Designing a minibinder against a Streptomyces DUF4254 protein

A helical surface that mixes leucines with charged side chains poses two problems at once: a binder has to cover the hydrocarbon, and it has to leave the neighbouring charges either paired or in water. This site on a DUF4254 domain-containing protein from Streptomyces is such a surface.

The target sequence, possibly a single domain of the protein: MHDRTATNELRGLLAAIREALDIPYPATVGDTEAHAQILSDRVMHARIALENVLDRGNDPGWSADYLRARLTEHPPTGYRHWGTARGEGQ

The starting design, a 64-residue minibinder with two helices: MNELIEVLREILKLLRAILRIIRSAEDDDGDGDGGDSGATIDIIQEFVDAIKNEASIFLEEEPQ

Predicted structure:
């Protein structure tokens, strides 16, 4: 097994985890519940993917691919984003 | 003792903390009193930022 390949796969997993958390801040208090639900789902999948690699020795590349697929199921939609409301005043 | 593995374990702890905070807020549901939601989101964001910063250290290290 090539160590360079494993390191690249771990970096890919780390990137996927960063992407899981990289969703816009909610614009108002009324948006915080929808934001938290989306973040919770994304973070739960990130936790599982990371546990599988760290505790079970699963392939980091497969875990990153799995996580990215799960993130597409929980897009940061359904709440207004802080500072990016293009419909505001338009 | 790979530093990357250590960072990943710290990130795992932070992910668990985020989930705990969010789930604690859900247990306080049903009364419609969301006045503290802003403070909770700020705390969650601190953990989010910590994870993103740790990840960025390793992801922005370029071969130079």

All structures were computed models, and effects on binding were predicted from them rather than measured.

The first candidate carried D29M, I41Y, Q45V and E62T, and its predicted affinity increased. Binder Ile41 had rested against target Tyr25 and Pro26, whereas the tyrosine reached target Thr32, His35 and Ala36 and hydrogen-bonded to the histidine. Binder Thr62 found a hydrogen bond to target Arg11 that the glutamate had lacked. Binder Val45 only grazed the surface, and Met29 made no lasting contact. The new hydrogen bonds plausibly helped, though no mutation was tested alone. All four were carried forward in the current lead.

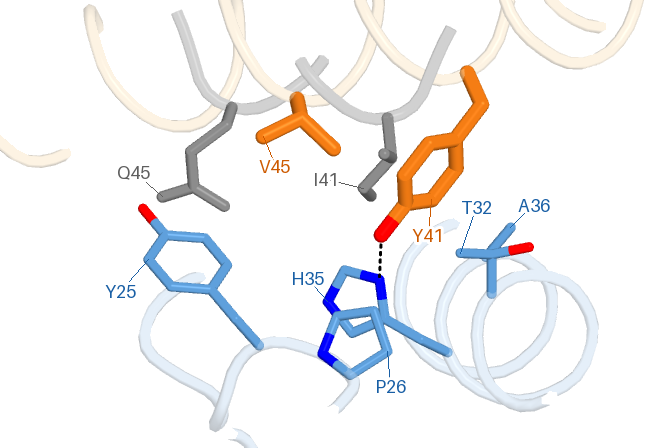
I41Y and Q45V near target Tyr25, Pro26, Thr32, His35 and Ala36, with old side chains gray, new ones orange and target residues blue. In every panel, a dashed line is a polar contact in that particular model; a bond that most other predictions lack is treated as absent in the text.

Adding D42R, E60I and P63A was predicted to boost binding. Binder positions 42 and 60 had no stable partner before or after, and position 63 still only brushed target Arg11. Elsewhere, binder Asp49 and Ser56 gained packing against target Tyr25 and Arg18 respectively. The mutated residues' own contacts did not explain the gain, which may have been indirect. This candidate became the current lead.

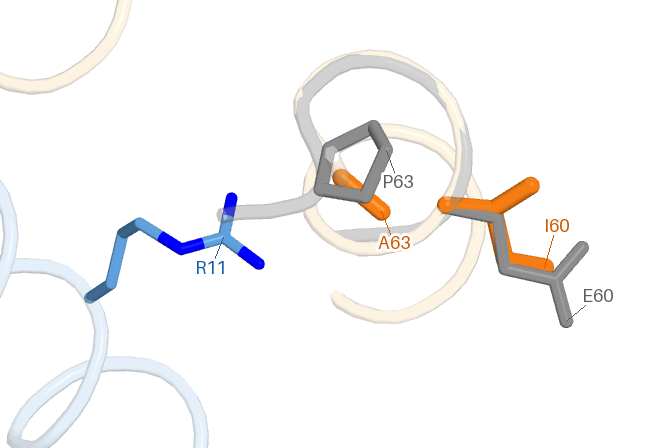
P63A and E60I, shown with target Arg11.

With L8S, I22L and A25Y, the design ranked lower. Binder Leu8 had sat among target Leu10, Leu14, Leu50 and Leu54, and serine exchanged that cluster for a hydrogen bond to target Thr7. Binder Leu22 and Tyr25 made new contacts around target Val43, but these probably could not repay the lost hydrophobic burial. The lead was unchanged.

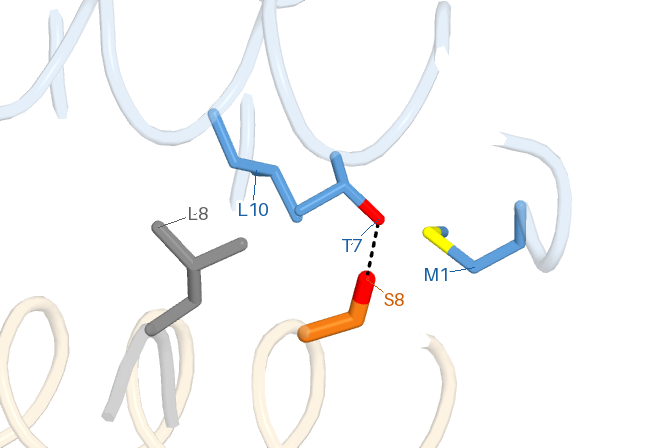
L8S near target Thr7 and Leu10, with the old binder laid onto the new pose.

The combination L4F, Y41L, D49Y and T62Q gave a large predicted loss. Binder Phe4 still found hydrophobic company at target Leu10 and Leu14, but the hydrogen bonds from binder positions 41, 49 and 62 to target His35, Tyr25 and Arg11 all disappeared. Leucine has no hydroxyl to offer, and Tyr49 made no stable contact, so the loss of polar anchoring was a likely contributor.

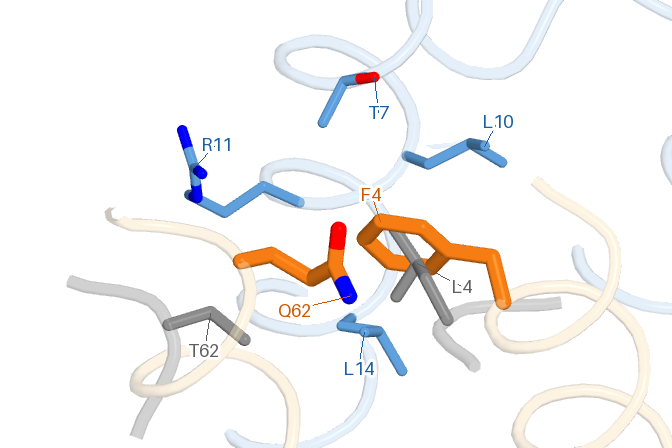
L4F and T62Q beside target Thr7, Leu10, Arg11 and Leu14.

M1A, L4A, I18R and Y41R were predicted to be strongly deleterious. The binder could not be placed reliably, so only the old contacts offered clues. The alanines shortened side chains that had covered target Leu10, while the arginines put charge where binder Ile18 had met target Val43 and binder Tyr41 had met target His35.

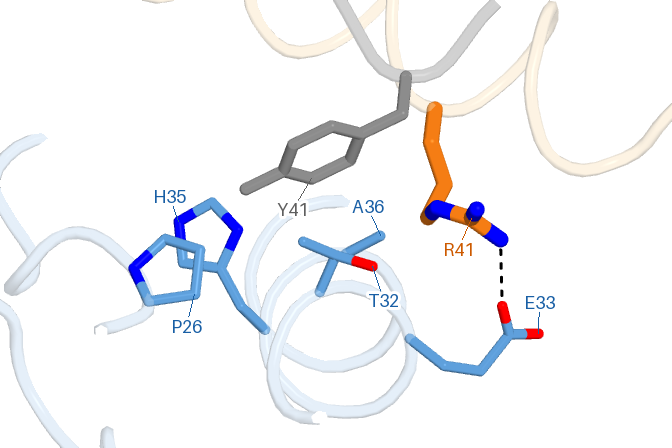
Y41R with target Pro26, Thr32, Glu33, His35 and Ala36.

Together, A25Y, D28A and A55I were predicted to be neutral. Binder Tyr25 gained a hydrogen bond to target Thr32, position 28 stayed out of the interface, and Ile55 lay against target Leu14 and Arg18 as the alanine had. Other contacts came and went. There seemed to be room for the added bulk but no net reward, and the mutations were not kept.

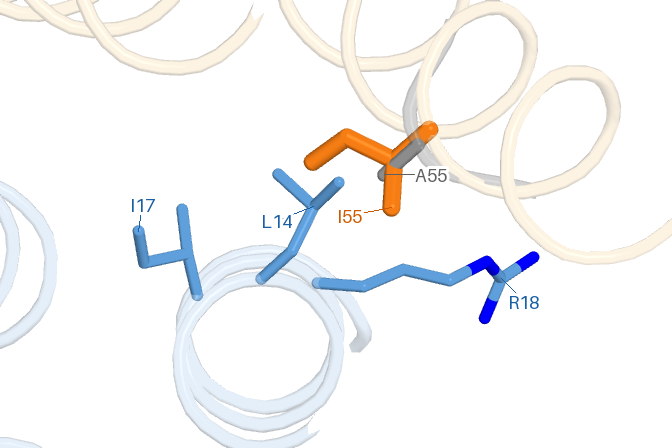
A55I beside target Leu14, Ile17 and Arg18.

Predicted affinity decreased sharply with I22V, I51D and T62I, and no trustworthy binding arrangement emerged. In the lead, binder Ile22 touched target Ser40, binder Ile51 covered target Leu21, and binder Thr62 hydrogen-bonded to target Arg11. A carboxylate would be costly to bury against leucine, and an isoleucine side chain cannot hydrogen-bond; either could have mattered.

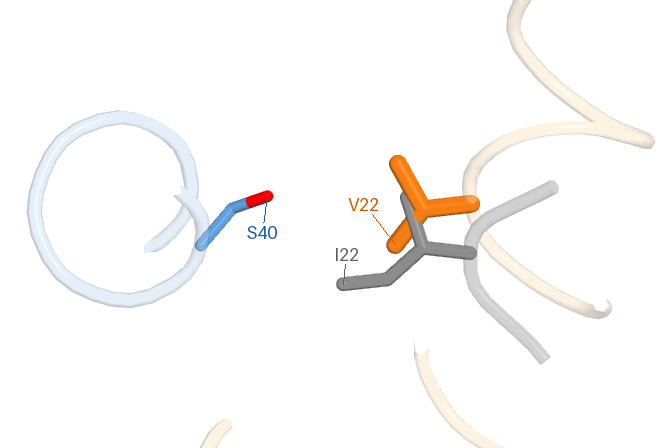
I22V near target Ser40, with the variant laid onto the earlier design's pose.

The candidate bearing L4V, L15G and S56F ranked far lower. Binder Val4 kept the leucine's partners, but Gly15 gave up target Ala46 and Arg47, and Phe56 stayed against target Arg18 without the serine's hydrogen bond. Glycine both removes packing surface and tends to destabilize a helix, which made it a reasonable suspect.

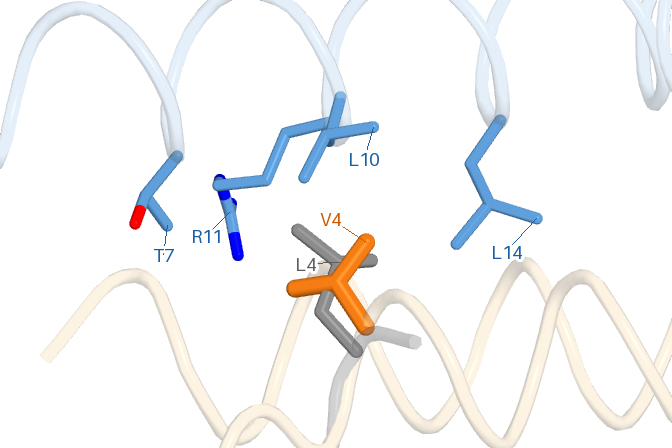
L4V among target Thr7, Leu10, Arg11 and Leu14.

R9S, L12I and R16E were predicted to diminish binding greatly. Binder Arg16 had formed salt bridges with target Glu51 and Asp55, and its replacement set a negative charge close to that same Glu51. Binder Ser9 and Ile12 also loosened or lost contact with target Leu54. Electrostatic repulsion probably compounded the thinner packing.

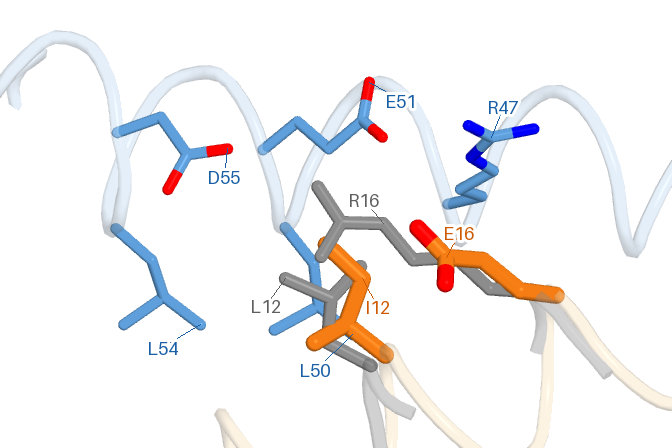
L12I and R16E facing target Arg47, Leu50, Glu51, Leu54 and Asp55.

I11V, L15V and A55I left predicted affinity essentially unchanged. Binder Val11 only skimmed target Leu50, and binder Val15 kept target Arg47 while losing Ala46. Meanwhile, binder Ile55 additionally reached target Ile17. Modest trimming that preserved hydrophobic character appeared tolerable, perhaps offset by the larger residue at 55. The current lead was retained.

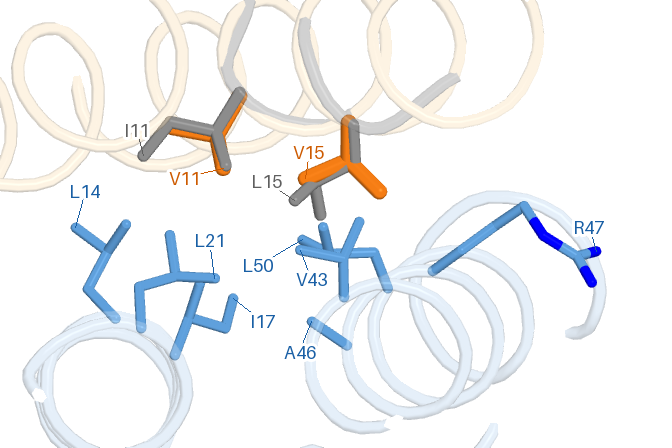
L15V and I11V with target Leu14, Ile17, Ala46, Arg47 and Leu50.

A large predicted loss followed L8R, L59M and A63H. Binder Arg8 kept only Leu10 of the target's leucine cluster, binder Met59 lost the backbone hydrogen bond to target Arg11 and the contact with Leu14, and binder His63 had no lasting partner. The whole binder shifted, as might be expected when a charge is introduced at a hydrophobic position.

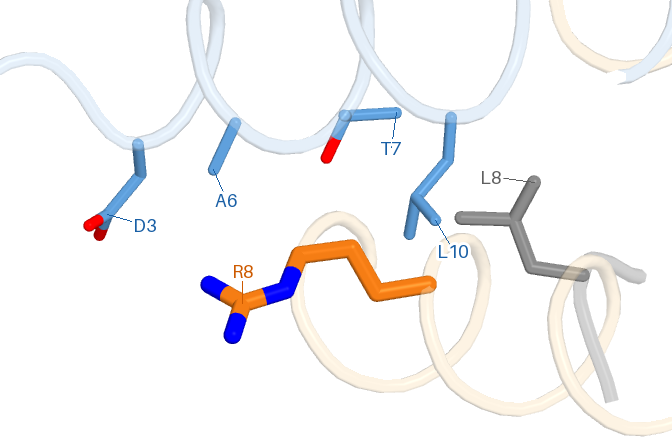
L8R near target Asp3, Ala6, Thr7 and Leu10, with the old binder laid onto the new pose.

I51K, K52R and A63D ranked far below the lead. Binder Arg52 preserved the lysine's salt bridge to target Asp22, and position 63 remained marginal. Binder Lys51, however, scarcely reached target Leu21, which the isoleucine had covered. As with the earlier aspartate, this suggested that position 51 is poorly suited to a charge.

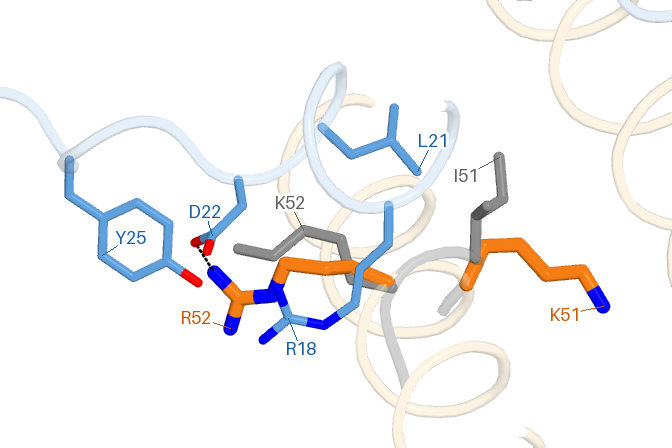
K52R and I51K beside target Arg18, Leu21, Asp22 and Tyr25.

For L12F, Y41I and A55G, predicted affinity decreased steeply, and the binder's placement was too uncertain to read new contacts. Phenylalanine may have fitted poorly where binder Leu12 met target Leu50, Glu51 and Leu54. Isoleucine could not reproduce the tyrosine's hydrogen bond to target His35, and glycine may have weakened the binder's second helix.

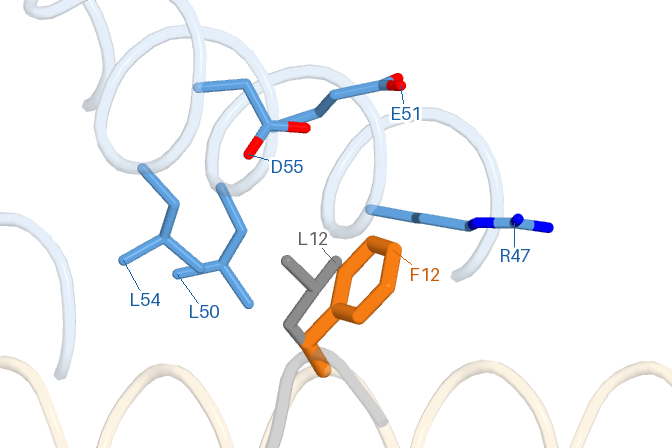
L12F with target Arg47, Leu50, Glu51, Leu54 and Asp55.

The set L12R, K52D and S56F was predicted to be highly deleterious. It yielded no dependable model of the complex, but the lead's contacts suggested reasons. Binder position 12 had covered target leucines and was now charged, position 52 now carried the same charge as its former partner, target Asp22, and position 56 had lost the hydroxyl it offered target Arg18.

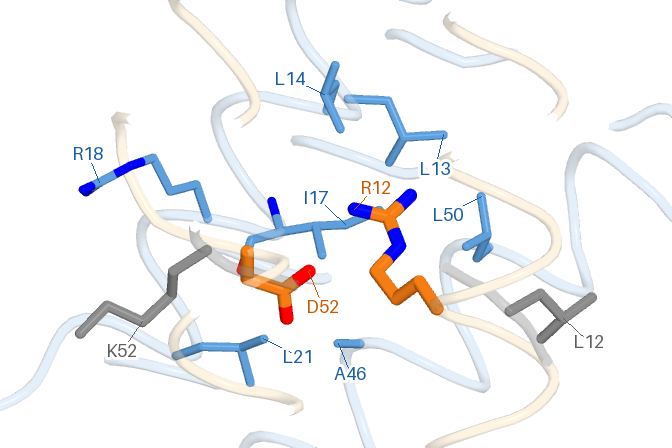
L12R and K52D with target Leu14, Arg18, Leu21 and Leu50, the variant laid onto the earlier design's pose.

L4F, L8I, R16H and L59F produced a large predicted loss. Binder Ile8 held target Leu50 and Leu54 but released Leu10 and Leu14, while binder His16 lacked the arginine's salt bridges. Both phenylalanines engaged less of the target than the leucines they replaced. Side-chain shape, as well as hydrophobicity, seemed to matter here.

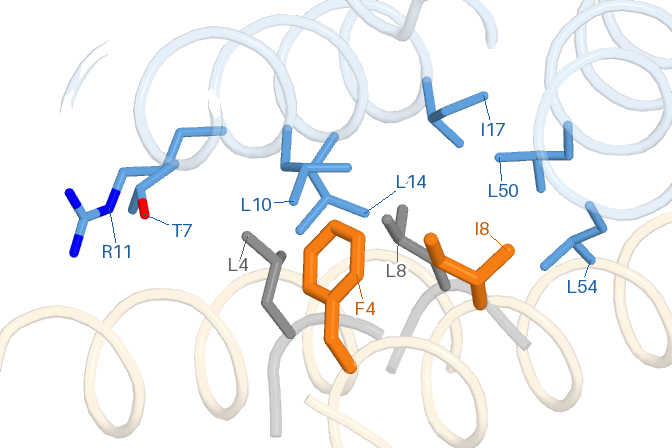
L8I and L4F among target Leu10, Arg11, Leu14, Leu50 and Leu54.

With L8Y, V45L and S56E, the candidate ranked much lower. Binder Tyr8 kept the leucine cluster and hydrogen-bonded to the backbone of target Leu10 and Leu14. Binder Leu45 settled against target Tyr25, and binder Glu56 formed a salt bridge with target Arg18. These contacts did not account for the result, although lost packing at binder Leu12, Arg16 and Asp49 hinted that accommodating the mutations disturbed other positions.

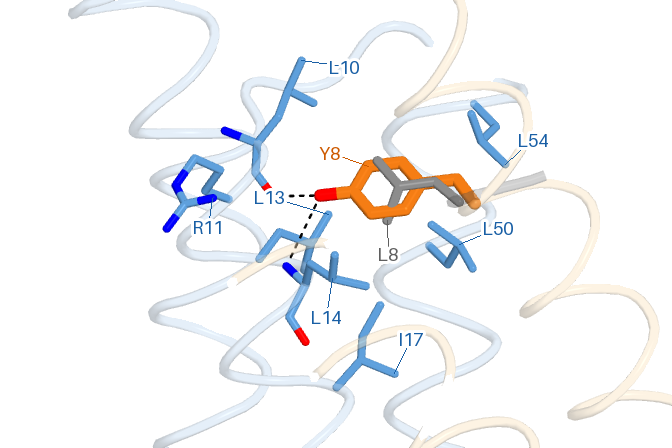
L8Y among target Leu10, Leu13, Leu14, Leu50 and Leu54.

L12S, L15A and T62S were predicted to diminish binding. Binder Ser62 preserved the hydrogen bond to target Arg11. Binder Ser12, though, kept only target Leu50, and binder Ala15 made just glancing contact with target Val43 and Arg47. Reduced hydrophobic coverage by the first helix was the likelier cause.

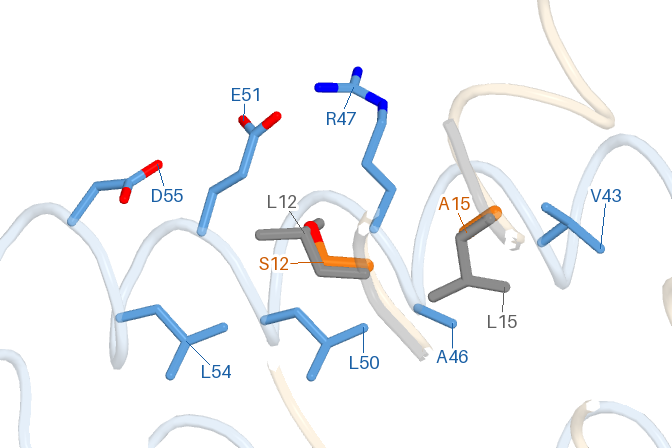
L12S and L15A opposite target Val43, Ala46, Arg47, Leu50, Glu51 and Leu54.

Predicted affinity decreased greatly with M1F, I18R and F58S. Binder Phe1 remained against target Ala6 and Leu10, but binder Arg18 abandoned the isoleucine's contact with target Val43, and binder Ser58 hardly reached target Leu14. Putting polar residues opposite these nonpolar patches probably left them poorly covered.

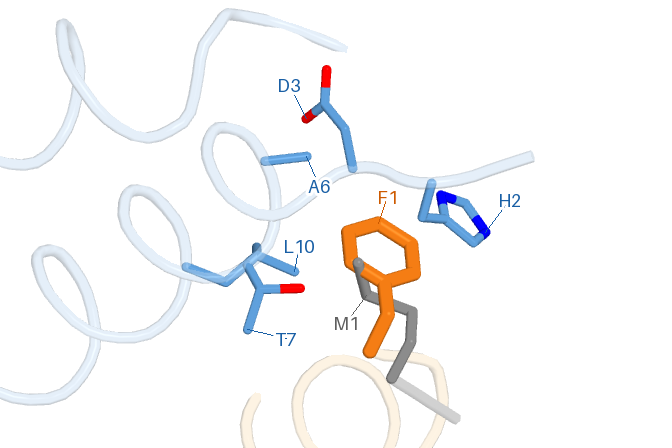
M1F beside target His2, Asp3, Ala6, Thr7 and Leu10.

L8S, R16E and A55I were predicted to be strongly deleterious. The binder adopted a different pose, in which its Ser8 merely grazed target Leu14, its Glu16 had no stable partner, and its Ile55 moved to target Leu50. Since A55I had appeared in neutral candidates, the lost leucine packing and salt bridges were the more plausible causes.

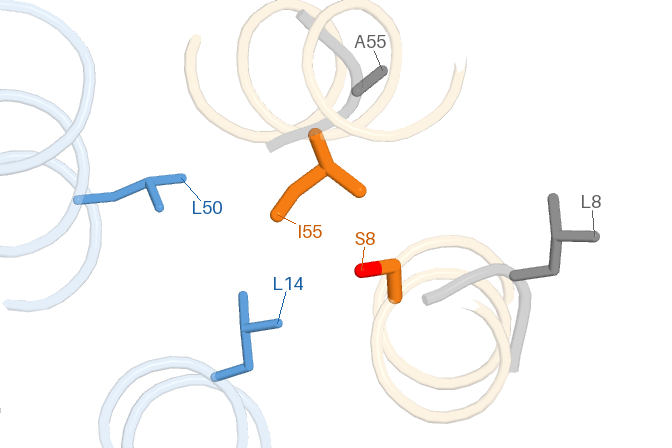
L8S and A55I with target Leu14 and Leu50, the old binder laid onto the new pose.

The best design overall was the second candidate, carrying D29M, I41Y, D42R, Q45V, E60I, E62T and P63A. It ranked far higher than the starting design, and its interface was predicted with confidence.

Its sequence: MNELIEVLREILKLLRAILRIIRSAEDDMGDGDGGDSGATYRIIVEFVDAIKNEASIFLIETAQ

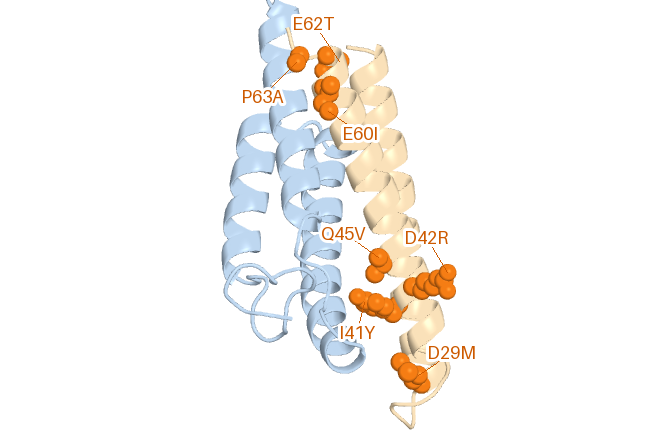
The final complex, with the target pale blue, the binder pale orange and side chains that differ from the start as orange spheres.

The predictions favored an aliphatic core bordered by matched polar groups, with the caveat that mutations always came in sets. On the binder's first helix, they favored Leu8 in the cluster of target Leu10, Leu14, Leu50 and Leu54, with Leu12 alongside and nonpolar residues at 11, 15 and 18; valine was tolerated at 11 and 15 in the company of A55I. On the second helix, they favored binder Ile51 over target Leu21, and binder Phe58 and Leu59 over target Leu14, with alanine or isoleucine at 55.

Around that core, the preferred design paired binder Arg16 with target Glu51 and Asp55, and binder Lys52 with target Asp22. Binder Tyr41, Asp49, Ser56 and Thr62 supplied hydrogen bonds to target His35, Tyr25, Arg18 and Arg11 respectively. The predictions argued against charged or very small residues in place of the core's large hydrophobic ones, aromatic or beta-branched replacements for binder Leu8 and Leu12, acidic residues facing the target's carboxylates, and giving up the tyrosine at binder position 41.